The target is a PepSY domain-containing protein from Rhodobacterales.

Target sequence: MSEVSKTDSGFVVEAAAIARAFKITEEQVREEMRNGLISSRSESGAGEDEGRWRMTFYRADRAFRLVVDAEGEVLSRGSFPVTPRSRSVRRD

Starting binder: PPPVIFVEREPAEERRRRGADRNWRRKLTLLMYSPRRGRIYIAQLPPDASPAEIRRAIRRMLREAAQ

Computed backbone of the complex, before any changes:
């Protein structure tokens, strides 16, 4: 089964794919999305990337990114480290 | 348990890499987690979508998740 499927409103991503990317359980994905420990950014392509979607999930110092086409086929996927954002830096 | 819906918008003060990502347009993101099916439904709206547009999109997503 594909990690991503197309719907009329957009796309569906299996929670298991996110869980595997961050090495946590699906229950943790649900809880951490609920409490903001996992956040996301969604982008649509323009120009040469017209018709494509890019979704990035962020957790701590890791990100998991998917790029899909208009039919829901995964064009790329990957996990990578990210520099912690300055607003999230503790001052204590 | 019922689906949970999130509206994701990144604050403007976050670092931006417009030069490296000029083909990618940020959108207002609606996410709905359906724990029964282990799926995350994702829809994109224009960044300036009105509350009415957001409510309509949520209704569409709920219908899709019920199937």
């Amino acid at each position: 089964m594909s990690e991503v499927s197309k719907t009329d409103s957009g796309f569906v991503v299996e929670a298991a794919a996110i869980a595997r990317a961050f090495k946590i359980t699906e229950e943790q994905v649900r809880e951490e999305m609920r409490n903001g420990l996992i956040s996301s950014r969604s982008e649509s392509g323009a120009g040469e990337d017209e018709g494509r979607w890019r979704m990035t999930f962020y957790r701590a110092d890791r990100a998991f990114r998917l790029v899909v086409d208009a039919e829901g086929e995964v064009l790329s996927r990957g996990s990578f480290p990210v520099t912690p954002r300055s607003r999230s830096v503790r001052r204590d | 348990p019922p689906p949970v819906i999130f509206v994701e918008r990144e604050p403007a003060e976050e670092r931006r890499r417009r030069g490296a990502d000029r083909n990618w347009r940020r959108k207002l993101t609606l996410l709905m987690y359906s724990p029964r099916r282990g799926r995350i439904y994702i829809a994109q709206l224009p960044p300036d979508a009105s509350p009415a547009e957001i409510r309509r999109a949520i209704r569409r997503m709920l219908r899709e998740a019920a199937q």

All structures and outcomes here are predicted rather than measured, so real binding may differ.

Problem: What happens when the starting binder, the first baseline, takes the mutations R22P, K27L and Q44P?

Solution: Predicted affinity is essentially unchanged, and the baseline stays. Loop residue L27 keeps the backbone hydrogen bond to target S42 and lies against S42, E43 and S44. In the fourth strand, P44 gives up glutamine's hydrogen bonds to target S42, E43 and W53, while loop residue P22 only grazes target A46. Gains and losses may cancel.

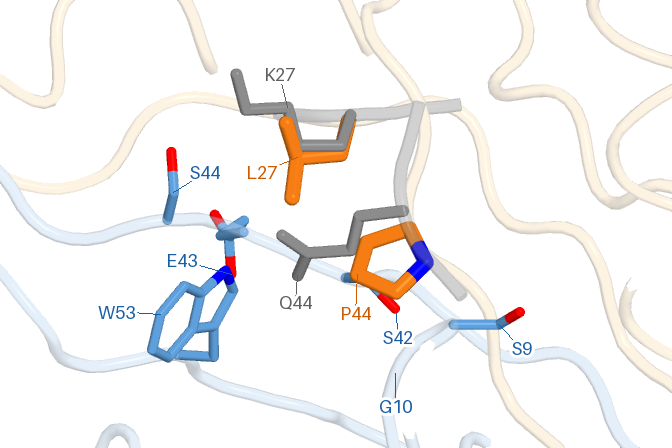
Q44P and K27L, with old side chains in gray, new ones in orange, and target residues including S42, E43 and W53 in blue. These views use one predicted model apiece and draw its polar contacts as dashes; only those that persist from model to model count as bonds in the text.

Problem: How does a design with E14D and R39L compare?

Solution: It comes out level in the prediction and is not kept. Shortening the acid in the binder's first helix loses a salt bridge to target R85. Strand residue L39 still covers target V12 and adds contact with target E14.

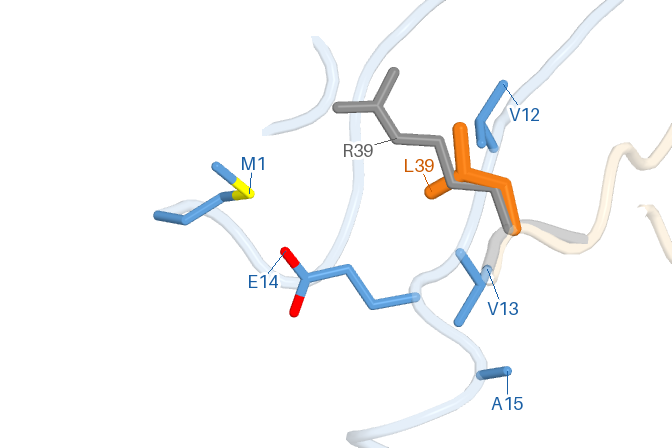
R39L beside target V12, V13 and E14.

Problem: What do the strand mutations F6R and Q44P do together?

Solution: They bring a large predicted gain and form the new baseline. Where F6 rests against target M33 and R34, arginine hydrogen bonds to the backbone of target M33 and I38, plausibly satisfying exposed carbonyls near a helix end. P44 stays against target S42 and W53 without glutamine's hydrogen bonds. Q44P also appears in the neutral first design, which hints that R6 matters, though neither mutation is tested alone.

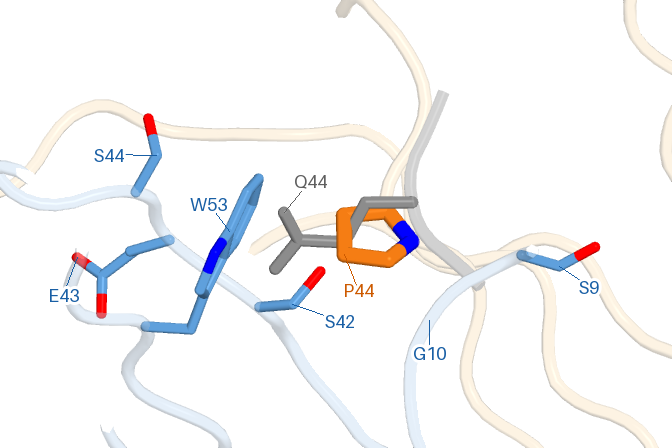
Q44P next to target S42, E43 and W53.

Problem: What follows from R6A, R26G and K27T?

Solution: The modelled interaction gets weaker, so the baseline holds. Alanine cannot make R6's hydrogen bonds to the target backbone, although T27 adds hydrogen bonding to target S42. Binder position 26 has little contact either way, but glycine may loosen the second strand. That flexibility or the missing arginine could explain the loss.

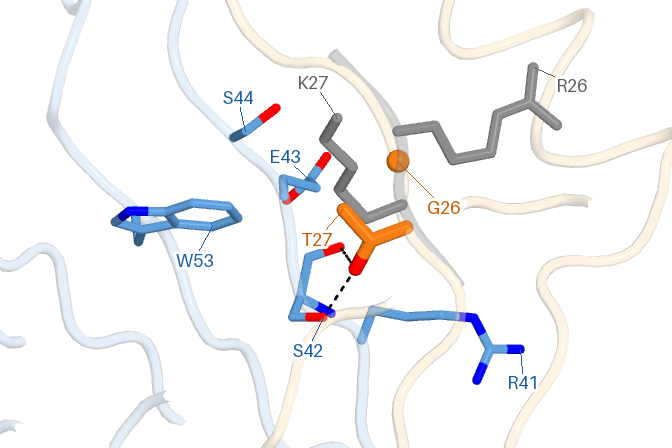
K27T and R26G along target R41, S42 and E43.

Problem: What is the effect of P11T alone, in a binder loop?

Solution: The predicted effect is positive, and T11 joins the baseline. Both proline and threonine merely brush target R41, so direct contact does not explain it. Nearby, binder E8 gains a salt bridge to R41 as E10 loses contact with it, and binder V4 reaches target R30. Removing proline may let the loop settle differently.

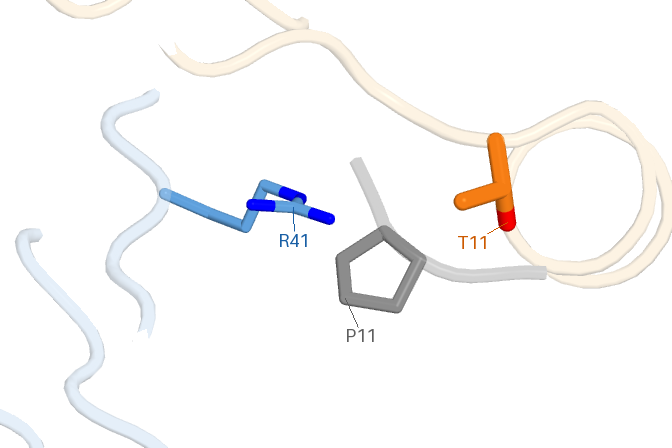
P11T near target R41, with the old binder laid onto the new pose.

Problem: How does the binder respond to Y33Q and E64Y?

Solution: There is a large predicted loss, and neither mutation is kept. Y33, in the third strand, nestles against target A15, V29 and R30 and hydrogen bonds to the backbone of target E26, whereas glutamine engages only R30. In the second helix, Y64 trades glutamate's hydrogen bonds with target S9 for contact with T7. Either exchange could be costly.

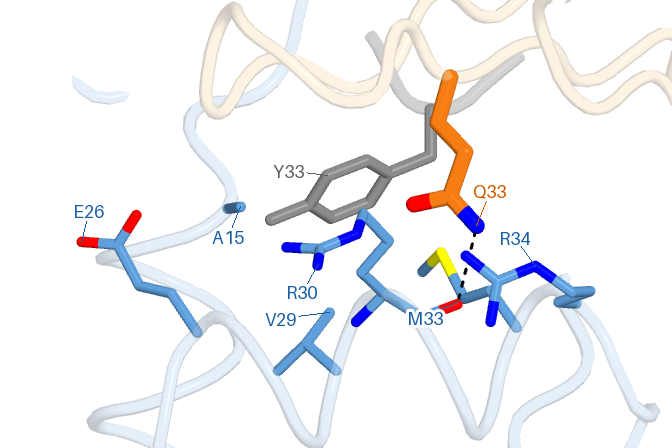
Y33Q among target A15, E26, V29 and R30.

Problem: Where do the strand mutations V4W, R25H and I42F leave the design?

Solution: It comes out behind in the prediction and is set aside. H25 and F42 preserve backbone pairing with target S44 and F11, but F42 exchanges target M55 for V13 and M33. W4 also reaches M33, while binder Y33 loses target A15, E26 and V29. The larger rings may crowd the tyrosine out of place.

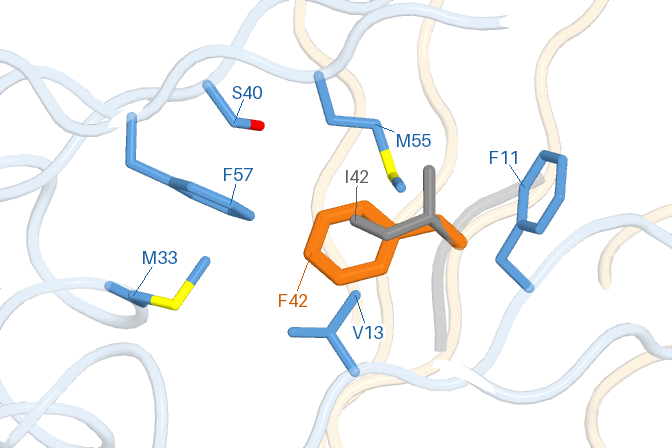
I42F amid target V13, M33, M55 and F57.

Problem: What if the binder carries W24Y and Y33D?

Solution: This pair is expected to reduce affinity, leaving the baseline as it is. In the second strand, Y24 retains much of tryptophan's footprint but loses target R52 and W53. D33 forms a salt bridge with target R34 while abandoning the tyrosine's site around target A15 and V29. The new charge pair apparently cannot make up for the lost packing.

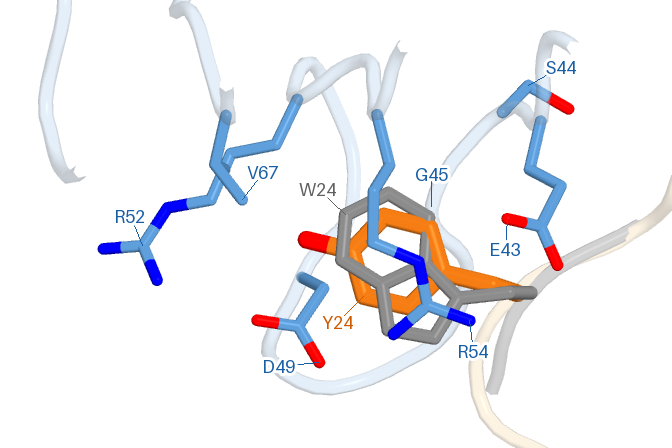
W24Y against target E43, D49 and R54.

Problem: How do R25V, K27L and P35D fare?

Solution: The modelled interaction gets much weaker, and all are dropped. V25 and L27 maintain backbone hydrogen bonds to target S44 and S42. Loop residue D35 loses most of proline's contact with target R30, despite its complementary charge, and binder Y33 moves from target A15 and E26 toward M33 and R34. P35 may help position that tyrosine.

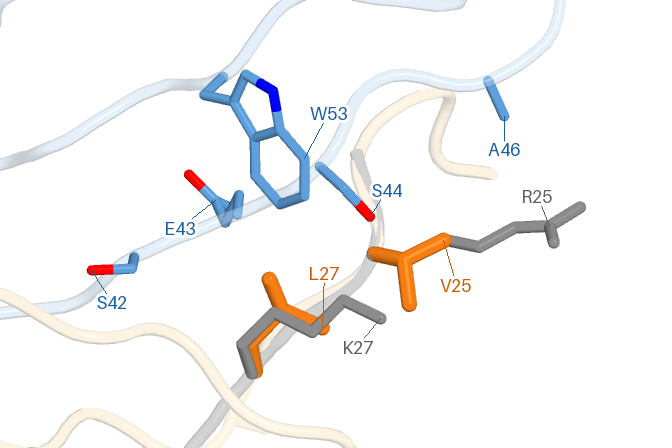
K27L and R25V alongside target S42, E43 and S44.

Problem: What comes of combining G19P, W24H and S34E?

Solution: The design comes out ahead in the prediction and becomes the baseline. H24 covers less surface than tryptophan but hydrogen bonds to target R54 and remains against target E43, which may suit this charged patch. Binder positions 19, in a loop, and 34, in a strand, make no lasting target contact before or after. They could act indirectly, perhaps through a stiffer loop, so the credit cannot be assigned.

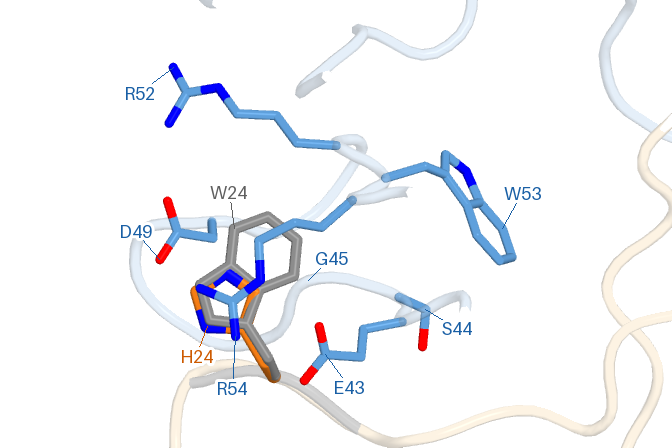
W24H facing target E43, D49 and R54.

Problem: Does R25L on its own change anything?

Solution: The predicted effect is neutral, and R25 stays. Leucine keeps the backbone hydrogen bond to target S44, as histidine and valine do, so that pairing seems indifferent to the side chain. It adds contact with target A46, while binder H24 loses its hydrogen bond to target R54.

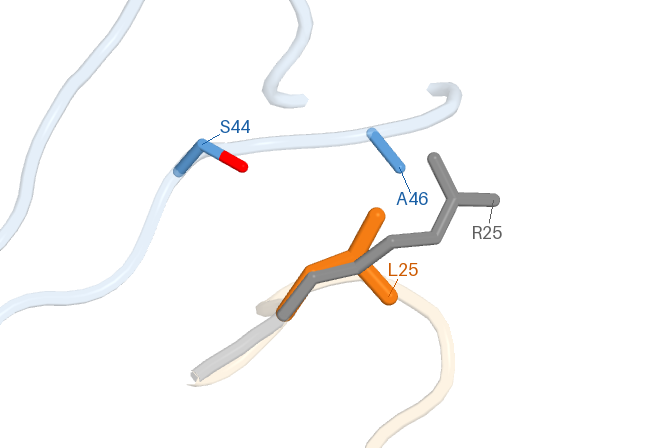
R25L beside target S44 and A46.

Problem: What do E14W and Y33W do to the complex?

Solution: They are expected to reduce affinity sharply and are not adopted. Binder E14's salt bridges to target R41 and R85 vanish and the pose shifts, placing W14 on the patch around target E43 and R54 that H24 occupies in the baseline. W33 touches target R30 and M33 but loses A15, V29 and the hydrogen bond to E26. With the whole binder displaced, the two effects are hard to separate.

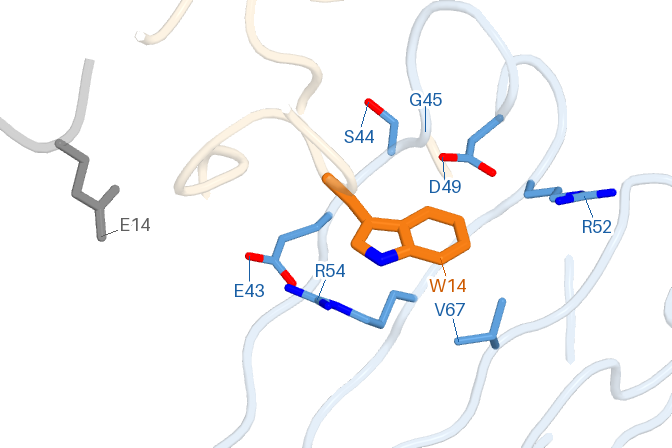
E14W near target E43, D49 and R54, with the old binder laid onto the new pose.

Problem: How do R39Q and P44K play out in the fourth strand?

Solution: The predicted effect is strongly negative, so the baseline remains. Q39 still lies on target V12 and hydrogen bonds to target E14, while K44 still meets target W53. These local contacts do not explain so large a drop. Elsewhere, binder H24 loses its hydrogen bond to target R54, and binder K27 and I40 part from target W53 and V13, respectively.

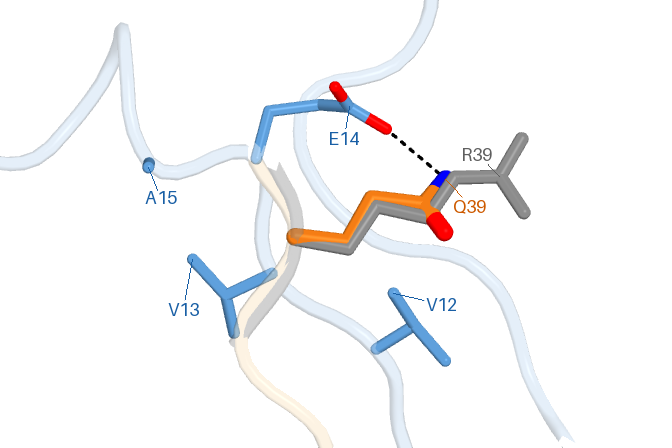
R39Q next to target V12 and E14.

Problem: What does R26H do in the second strand?

Solution: The modelled interaction is about as strong as before, and R26 is retained. Histidine stays against target E43 but gives up both the salt bridge to it and an approach to the like-charged target R41. Losing an attraction and a repulsion together may balance out.

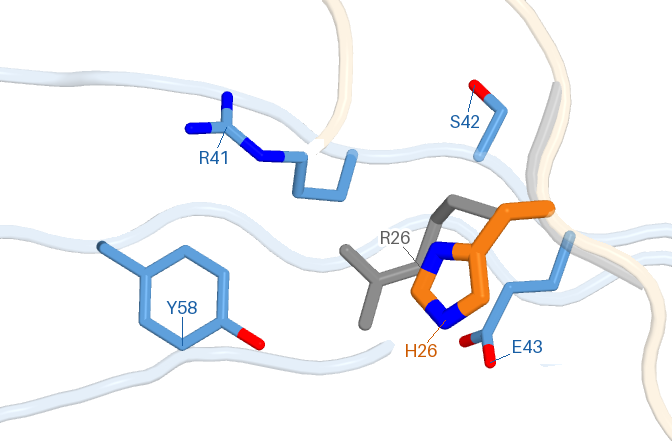
R26H with target R41 and E43.

Problem: How does a design with E8S, H24W and K27L rank?

Solution: It shows a predicted loss and is not carried forward. In the first strand, S8 loses glutamate's hydrogen bonds to target S40 and its salt bridge to target R41. W24 regains broad contact but lacks the hydrogen bond to target R54, and L27 does not reach target W53. Added nonpolar surface seems a poor substitute for these polar interactions.

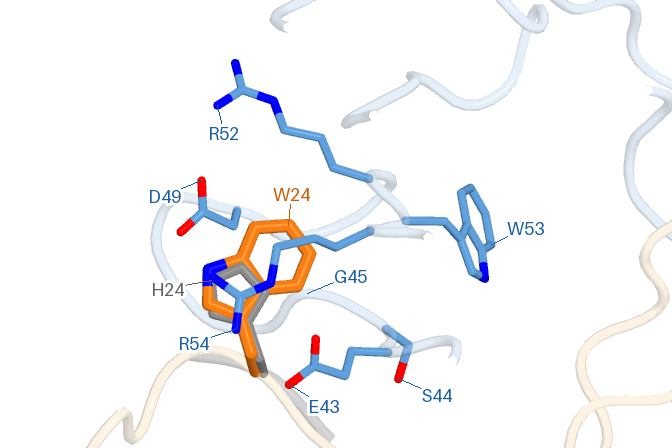
H24W against target E43, D49, W53 and R54.

Problem: What results from V4F and I58A?

Solution: Predicted affinity hardly moves, and the baseline stands. F4 adds target M33 to valine's contacts with R30 and R34, but binder P2 loses its hydrogen bond to target R30 and binder I40 leaves target I18. Position 58, in the binder's second helix, has no stable target contact in either form.

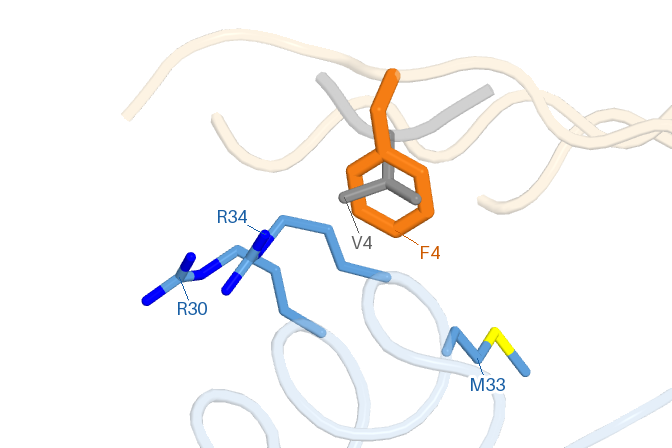
V4F beside target R30, M33 and R34.

The best design overall carries F6R, P11T, G19P, W24H, S34E and Q44P. It comes out far ahead of the start in the prediction, with a confidently modelled interface.

Final binder: PPPVIRVERETAEERRRRPADRNHRRKLTLLMYEPRRGRIYIAPLPPDASPAEIRRAIRRMLREAAQ

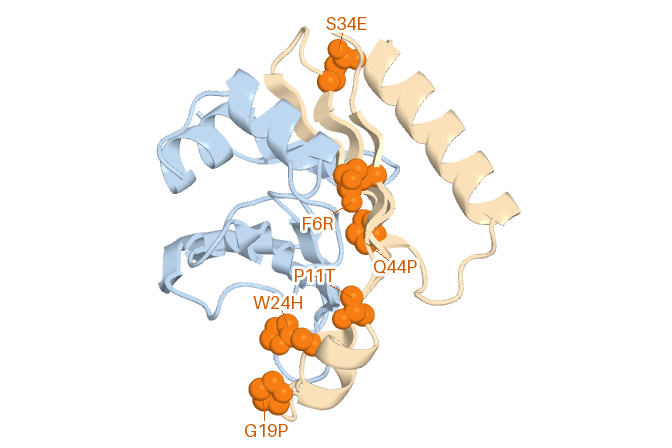
The whole final complex, with the target in pale blue, the binder in pale orange and side chains that differ from the start as orange spheres.

The predictions favor a binder that pairs its backbone with two stretches of this target: binder G38, I40 and I42 with target A15, V13 and F11, and binder N23, R25 and K27 with target A46, S44 and S42. The isoleucines supply hydrophobic packing against target I18, M33, M55 and F57. Tyrosine appears to suit binder position 33, combining ring packing with a hydrogen bond to the backbone of target E26. Every design that replaces or dislodges it falls behind, though always with several mutations present.

Around this core, the favored side chains are mostly polar: arginine at binder position 6 for the target backbone near M33, glutamates at 8 and 14 for target R41 and R85, histidine at 24 for target R54, and glutamate at 64 for target S9. Threonine is preferred to proline at 11, while the best design has prolines at 35 and 44, against target R30 and W53. Leucine at 25 and histidine at 26 are tolerated. On the evidence of combined mutations, the predictions argue against short side chains at 6 and 8, bulky rings at 14 and 42, and charged replacements for P35 or P44.